A histidine on a β-strand sits in the midst of this binding site, flanked by helices and loops. It belongs to the target, diaminohydroxyphosphoribosylaminopyrimidine deaminase from the PVC group (possibly a single domain of it). All structures were modeled, so every effect on binding described here is a prediction rather than a measurement.

Target: MNDDEDWMAIAIKEAEKGRGKVEPNPVVGAVIVEDGQMVAHAYHARYGGPHAEVIAIDALGRPPQDDAVLYVTMEPCSTVGKTGKCTDHIVQAGIKHVVVGTIDPNPDHRGKGLDILREAGVNVRAGVLEKQCADLNPDFNARMKQGG

Starting 94-residue minibinder: GLDELERRMEEVSKEILREFMGEEFPNPEDLTFARTANPDVIAVVDEDGNLYTIVLNQLEELAGNPDFLRAAEDHRRRMRELIRRYNEELERLR

Co-folded model of the target and the binder:
Amino acid sequence: MNDDEDWMAIAIKEAEKGRGKVEPNPVVGAVIVEDGQMVAHAYHARYGGPHAEVIAIDALGRPPQDDAVLYVTMEPCSTVGKTGKCTDHIVQAGIKHVVVGTIDPNPDHRGKGLDILREAGVNVRAGVLEKQCADLNPDFNARMKQGG
Amino acid sequence: GLDELERRMEEVSKEILREFMGEEFPNPEDLTFARTANPDVIAVVDEDGNLYTIVLNQLEELAGNPDFLRAAEDHRRRMRELIRRYNEELERLR
Repeated sequence: MNDDEDWMAIAIKEAEKGRGKVEPNPVVGAVIVEDGQMVAHAYHARYGGPHAEVIAIDALGRPPQDDAVLYVTMEPCSTVGKTGKCTDHIVQAGIKHVVVGTIDPNPDHRGKGLDILREAGVNVRAGVLEKQCADLNPDFNARMKQGG
Repeated sequence: GLDELERRMEEVSKEILREFMGEEFPNPEDLTFARTANPDVIAVVDEDGNLYTIVLNQLEELAGNPDFLRAAEDHRRRMRELIRRYNEELERLR
């Protein structure tokens, strides 16, 4: 949990830029690292707009390198939204390594994004700075847990 | 710091967007910018949540415009320097 924690911490700072803009959606940040260097970062910027990981991937402007690692503060969505599934976007872009902070607190979705990525052959590590990532969205987490 | 370098990269990008993108393109002042280490790329989200990814050397309609070619080269030069400084500062803070 050395370099992964450092990069996730940057993704957390990115996520905060969405606060006040995306509610009731959670704030989410994403960072892409290649060759030990940050090559893109983005945050979820508008309610109903593209998710942080989609924006960051598109900001590369080229295919990712084989060593590209996508850091994202919350599990990528596995349901079809206005722009499709984030898990499909990650796989189709050719990202082979994903590091996730916290798992989606919605019990209907929890873990499903990770499963889809792993089934598609993506290497996934979860739980990096998990508490800090979860703490980005206390109201969202509480609402999703009440759904039981 | 990182915030100032981000603001400078955004302003460099807004200059070329204001001058060369058509009236149908969103007002650059209303855009949210992603950060990228690719000096040819401007990636933005507008107020409605639409994502635009502009790759300067792929804008075919402007490829024969000498004013655009000069502006694009100036943009790349300035962005390379700002990207380099941003990444150096980020490494110091890690």

Initially, binder loop residues R35 and A37 formed backbone hydrogen bonds with target H41 and V39. The binder's strands covered target P50, I55, D58 and A59, and its C-terminal region reached target W7, I10 and M38. All mutations were in the binder, each variant being built on and compared with the best design so far, called the working design.

## Variant 1: D30E and E91I

D30E with E91I left predicted affinity about the same. Loop residue 30, previously without a steady contact, made a hydrogen bond from its backbone to target R46. Position 91, in the second helix, had no lasting contact either way. Neither mutation was kept.

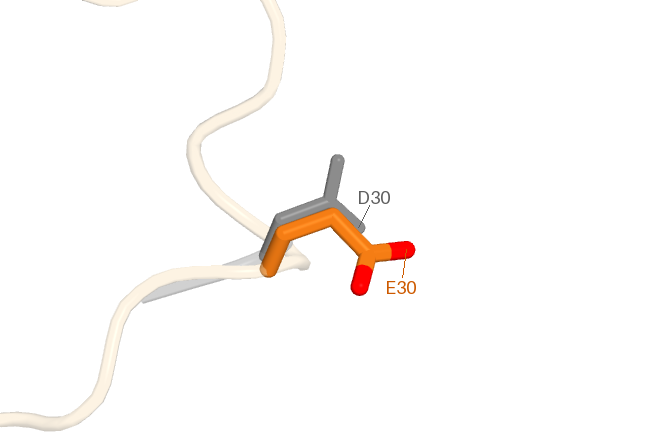
D30E, with the old side chain in gray and the new in orange; target residues, blue in close-ups, are too distant to appear here. Dashes in these pictures mark polar contacts in a single prediction; the text goes by what most predictions agree on, which may be fewer bonds.

## Variant 2: R35N

R35N was predicted to bind more tightly and became the working design. Like arginine, asparagine lay against target H41 and paired with its backbone, but it added a further hydrogen bond to that histidine. This bond did not persist in later models, so a neutral side chain may simply have suited the spot better than a positive one.

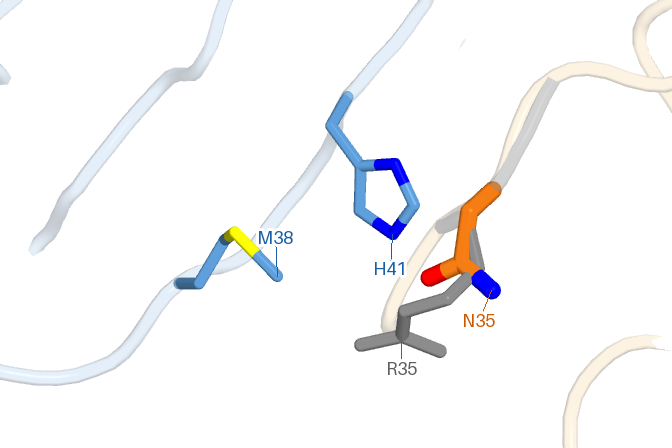
R35N beside target M38 and H41.

## Variant 3: V45W and Y86N

Combining V45W and Y86N was expected to hurt greatly, and both were discarded. V45, on the first strand, had rested on target P50 and I55, while helical Y86 had touched target M38 and hydrogen-bonded to H41. The variant could not be placed reliably on the target. Crowding by tryptophan and loss of the tyrosine's reach were both plausible causes.

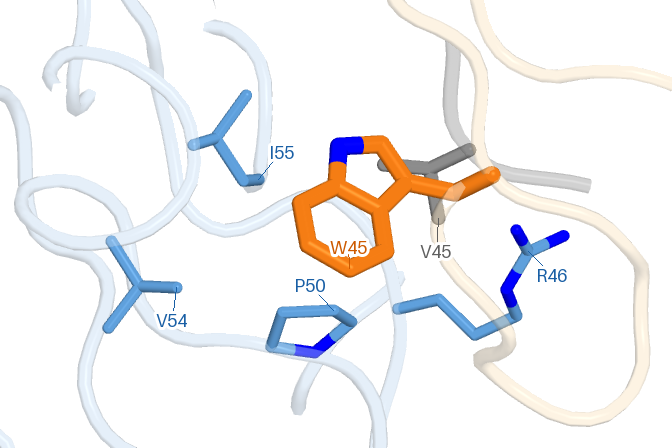
V45W with target R46, P50, V54 and I55.

## Variant 4: T32V and N87Q

Predicted affinity rose with T32V and N87Q, and both entered the working design. Valine kept threonine's loop contacts with target Y43 and A45, offering them a wholly nonpolar surface. In the second helix, N87 had only grazed target Q37 and M38, whereas the longer glutamine hydrogen-bonded to the M38 backbone. The backbone of binder D30 also bonded to target R46. Either mutation could have supplied the gain.

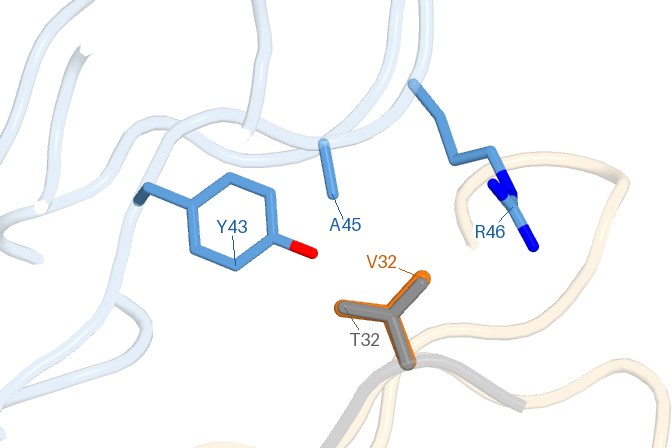
T32V near target Y43, A45 and R46.

## Variant 5: A34W and N38W

The variant carrying A34W and N38W was expected to be a much weaker binder and was dropped. A34 had lightly brushed target H41, A42, I55 and A59; tryptophan pressed against A42, Y43, A45 and I55. W38 lay on target L60 and R62 but gave up asparagine's hydrogen bond to the L60 backbone. Although binder T53 gained a bond to target D58, binder N35 and T36 lost theirs to the target backbone, and binder V41 left target A59. The bulky rings probably displaced the loop.

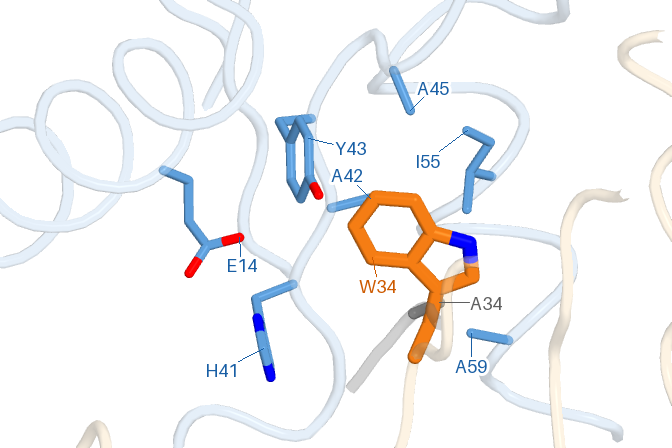
A34W among target E14, H41, A42, Y43, A45, I55 and A59.

## Variant 6: A34E and Q87N

Together, A34E and Q87N were predicted to destabilize the complex severely, and neither was retained. Glutamate contacted target A42, Y43 and I55 and hydrogen-bonded to the Y43 backbone, but brought its negative charge near target E14. Shortening residue 87 removed its bond to the target M38 backbone, and binder V45 lost target I55. Repulsion and lost contacts may both have contributed.

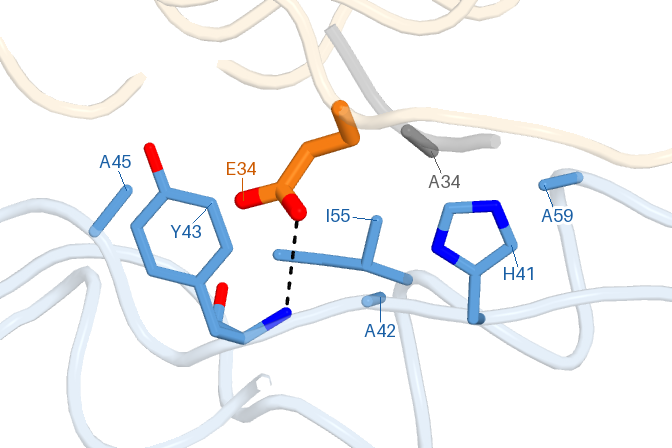
A34E with target H41, A42, Y43, A45, I55 and A59.

## Variant 7: T36E and R94L

Predicted affinity fell sharply with T36E and R94L, which were rejected. Loop residue 36 still touched target A59 but no longer hydrogen-bonded to its backbone. At the C-terminus, leucine traded arginine's contact with target W7 for D6 and I10. Binder Y86 also lost its hydrogen bond to target H41, while N35 gained one there. The cost could not be assigned to either mutation alone.

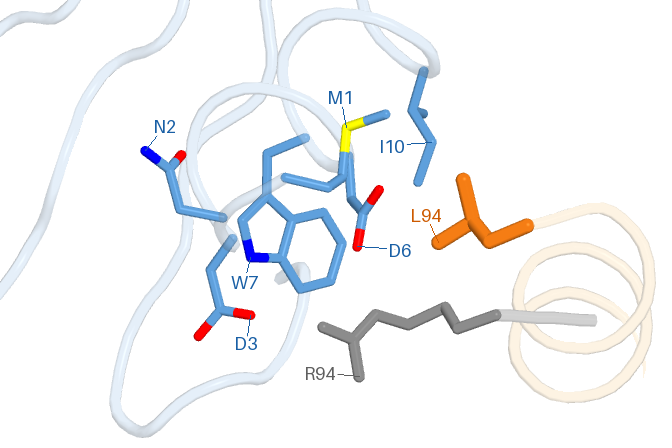
R94L facing target M1, N2, D3, D6, W7 and I10.

## Variant 8: A37H and R94M

A37H plus R94M made no appreciable difference to predicted binding, and the working design stood. Histidine preserved alanine's packing and backbone pairing with target V39, and added contact with M38, including a hydrogen bond to its backbone. Binder Q87 lost its own bond to that backbone, perhaps an even exchange. Methionine extended residue 94's contact from target W7 to D6 and I10.

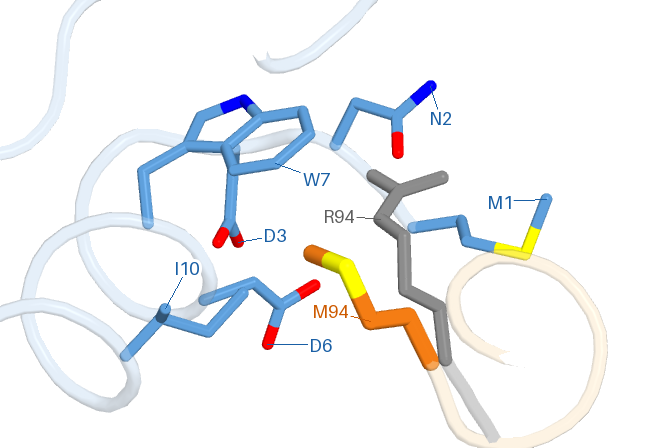
R94M alongside target M1, N2, D3, D6, W7 and I10.

## Variant 9: V41L and D48S

With V41L and D48S, the design was predicted to bind more weakly, so both were set aside. On the first strand, leucine reached beyond target A59 to G61, while binder N38 lost its bond to the target L60 backbone, possibly nudged away by the larger neighbor. In the loop at position 48, serine lacked the hydrogen bond that aspartate's backbone had made to target K82.

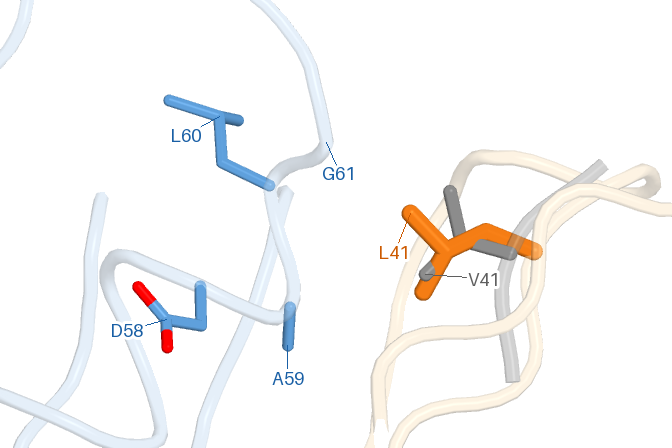
V41L next to target D58, A59, L60 and G61.

## Variant 10: N35D and L90Y

N35D and L90Y were jointly expected to hurt and were not adopted. Aspartate kept the contacts with target H41 and added a hydrogen bond, but placed another negative charge near target E14. Helical Y90 covered the same target residues as leucine, W7, I10 and M38, while binder R94 slipped off W7. Either repulsion or extra bulk could have been responsible.

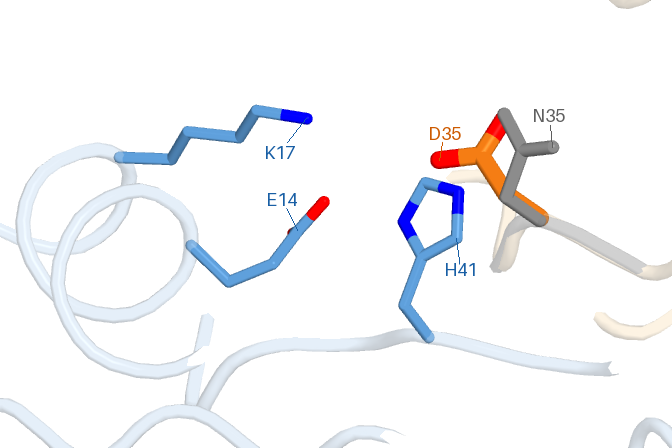
N35D near target E14, K17 and H41.

## Variant 11: A34E

A34E alone lowered predicted affinity and was not kept. Glutamate again replaced alanine's faint contacts with packing on target A42, Y43 and I55 and a bond to the Y43 backbone, while approaching E14. Binder V45 lost target I55, and Y86 lost its hydrogen bond to target H41. As with tryptophan, a larger residue here seemed to disturb its neighbors. The decline was milder than in variant 6, suggesting that Q87N had added to that loss.

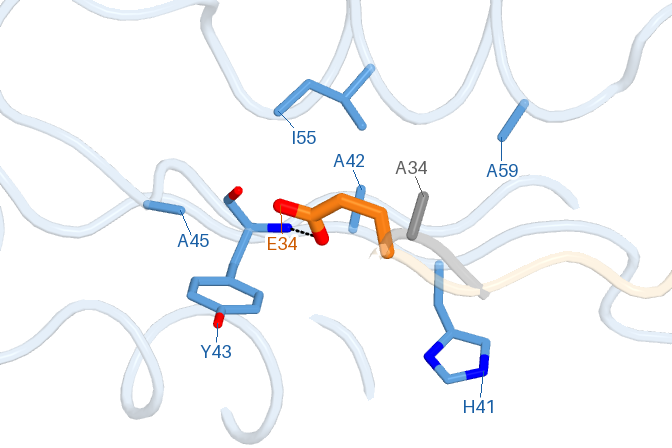
A34E amid target H41, A42, Y43, A45, I55 and A59.

## Variant 12: V41P

V41P was expected to yield a far weaker binder and was discarded. Proline extended valine's contact from target A59 to L60 and G61. Binder T36 gained a bond to the target V39 backbone, and Y86 lost its bond to target H41. These shifts hardly explained so large a drop; proline, lacking an amide hydrogen, may have distorted the binder's strand.

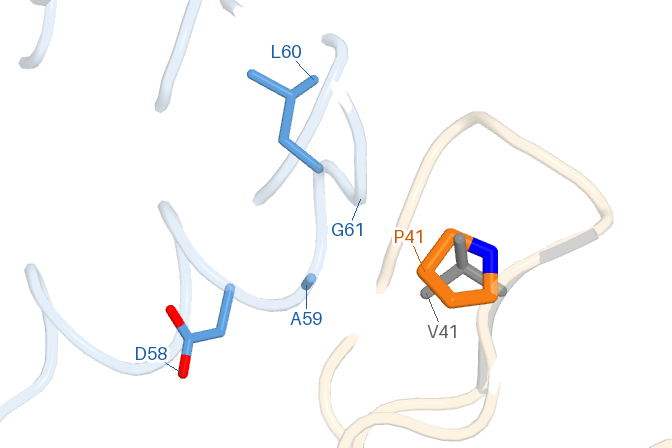
V41P against target D58, A59, L60 and G61.

## Variant 13: D30Q and N35W

The pair D30Q and N35W was predicted to stabilize the complex, and both joined the working design. Glutamine retained the backbone bond to target R46. Tryptophan kept the backbone pairing with target H41 and spread across M38, V39, A40 and H41, though binder Y86 left M38. Broad coverage by an uncharged ring was a plausible source of the gain, but neither mutation was tested alone.

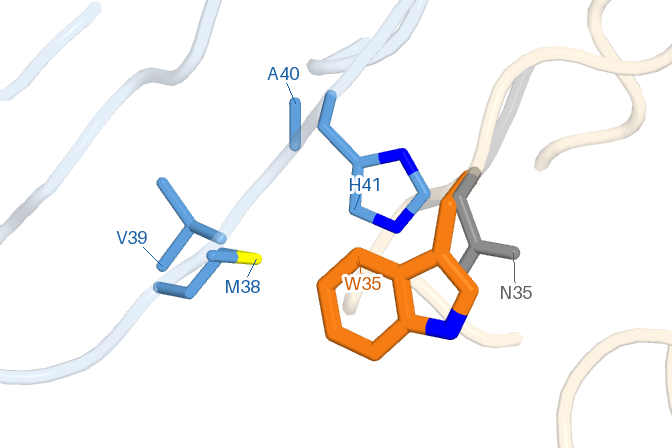
N35W over target M38, V39, A40 and H41.

## Variant 14: T36H

T36H caused a large fall in predicted affinity and was rejected. Histidine still touched target A59 but, like glutamate earlier, lost threonine's hydrogen bond to its backbone. New contacts from binder T53 to target D58 and binder Y86 to target M38 did not compensate. Threonine's short, hydroxyl-bearing side chain apparently fitted this spot closely.

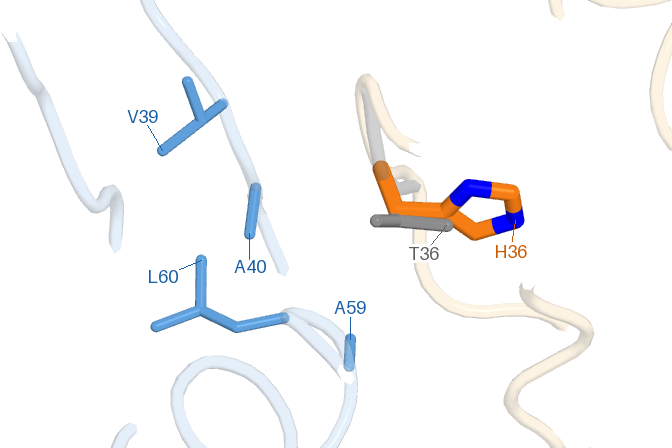
T36H with target V39, A40, A59 and L60.

## Variant 15: E6Q and V32Y

Predicted binding was essentially unchanged by E6Q and V32Y, and neither was carried forward. In the first helix, glutamine removed both a repulsion with target E14 and a salt bridge with K17, only skimming K17 and H41. Tyrosine added target A42 and I55 to valine's contacts with Y43 and A45, and hydrogen-bonded to the Y43 backbone. Gains and losses may have canceled.

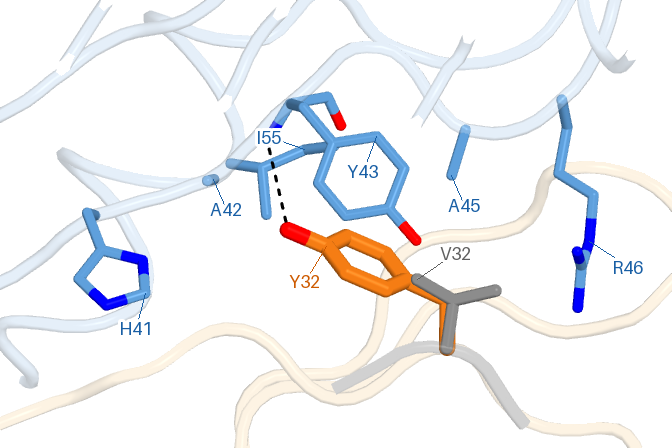
V32Y beside target H41, A42, Y43, A45, R46 and I55.

## The final design and the target's preferences

Variant 13 was the best overall. It differed from the start by D30Q, T32V, R35W and N87Q, and was predicted to bind much more tightly, with a confidently modeled interface.

Final sequence: GLDELERRMEEVSKEILREFMGEEFPNPEQLVFAWTANPDVIAVVDEDGNLYTIVLNQLEELAGNPDFLRAAEDHRRRMRELIRRYQEELERLR

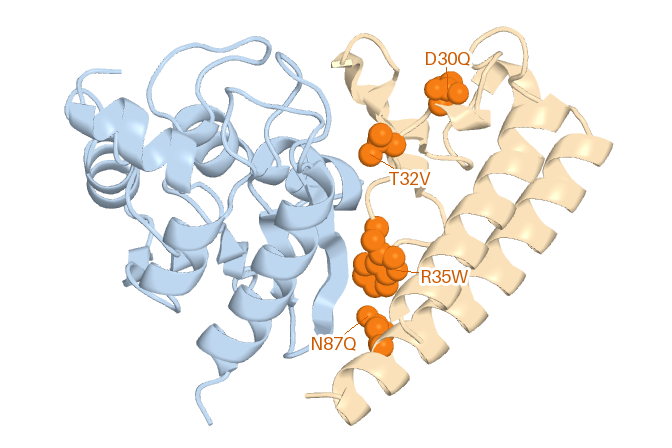
The final complex, with the target in pale blue, the binder in pale orange and side chains that differ from the start as orange spheres.

The predictions favored a binder loop pairing with the backbone of target V39 and H41, with an uncharged residue at 35, tryptophan in the best design. They also favored a small residue at 34, threonine at 36 bonding to the target A59 backbone, valine at 41, and glutamine at 87 reaching the target M38 backbone.

Less directly, they supported keeping binder N38 against target L60, V45 on target P50 and I55, Y86 by target H41, and L90 on target W7, I10 and M38. Positions 32, 37 and 94 appeared more tolerant. The changes to avoid, according to the models, were added negative charge near target E14, bulk at 34 or 36, and proline at 41, since extra contacts did not make up for disturbing the existing fit.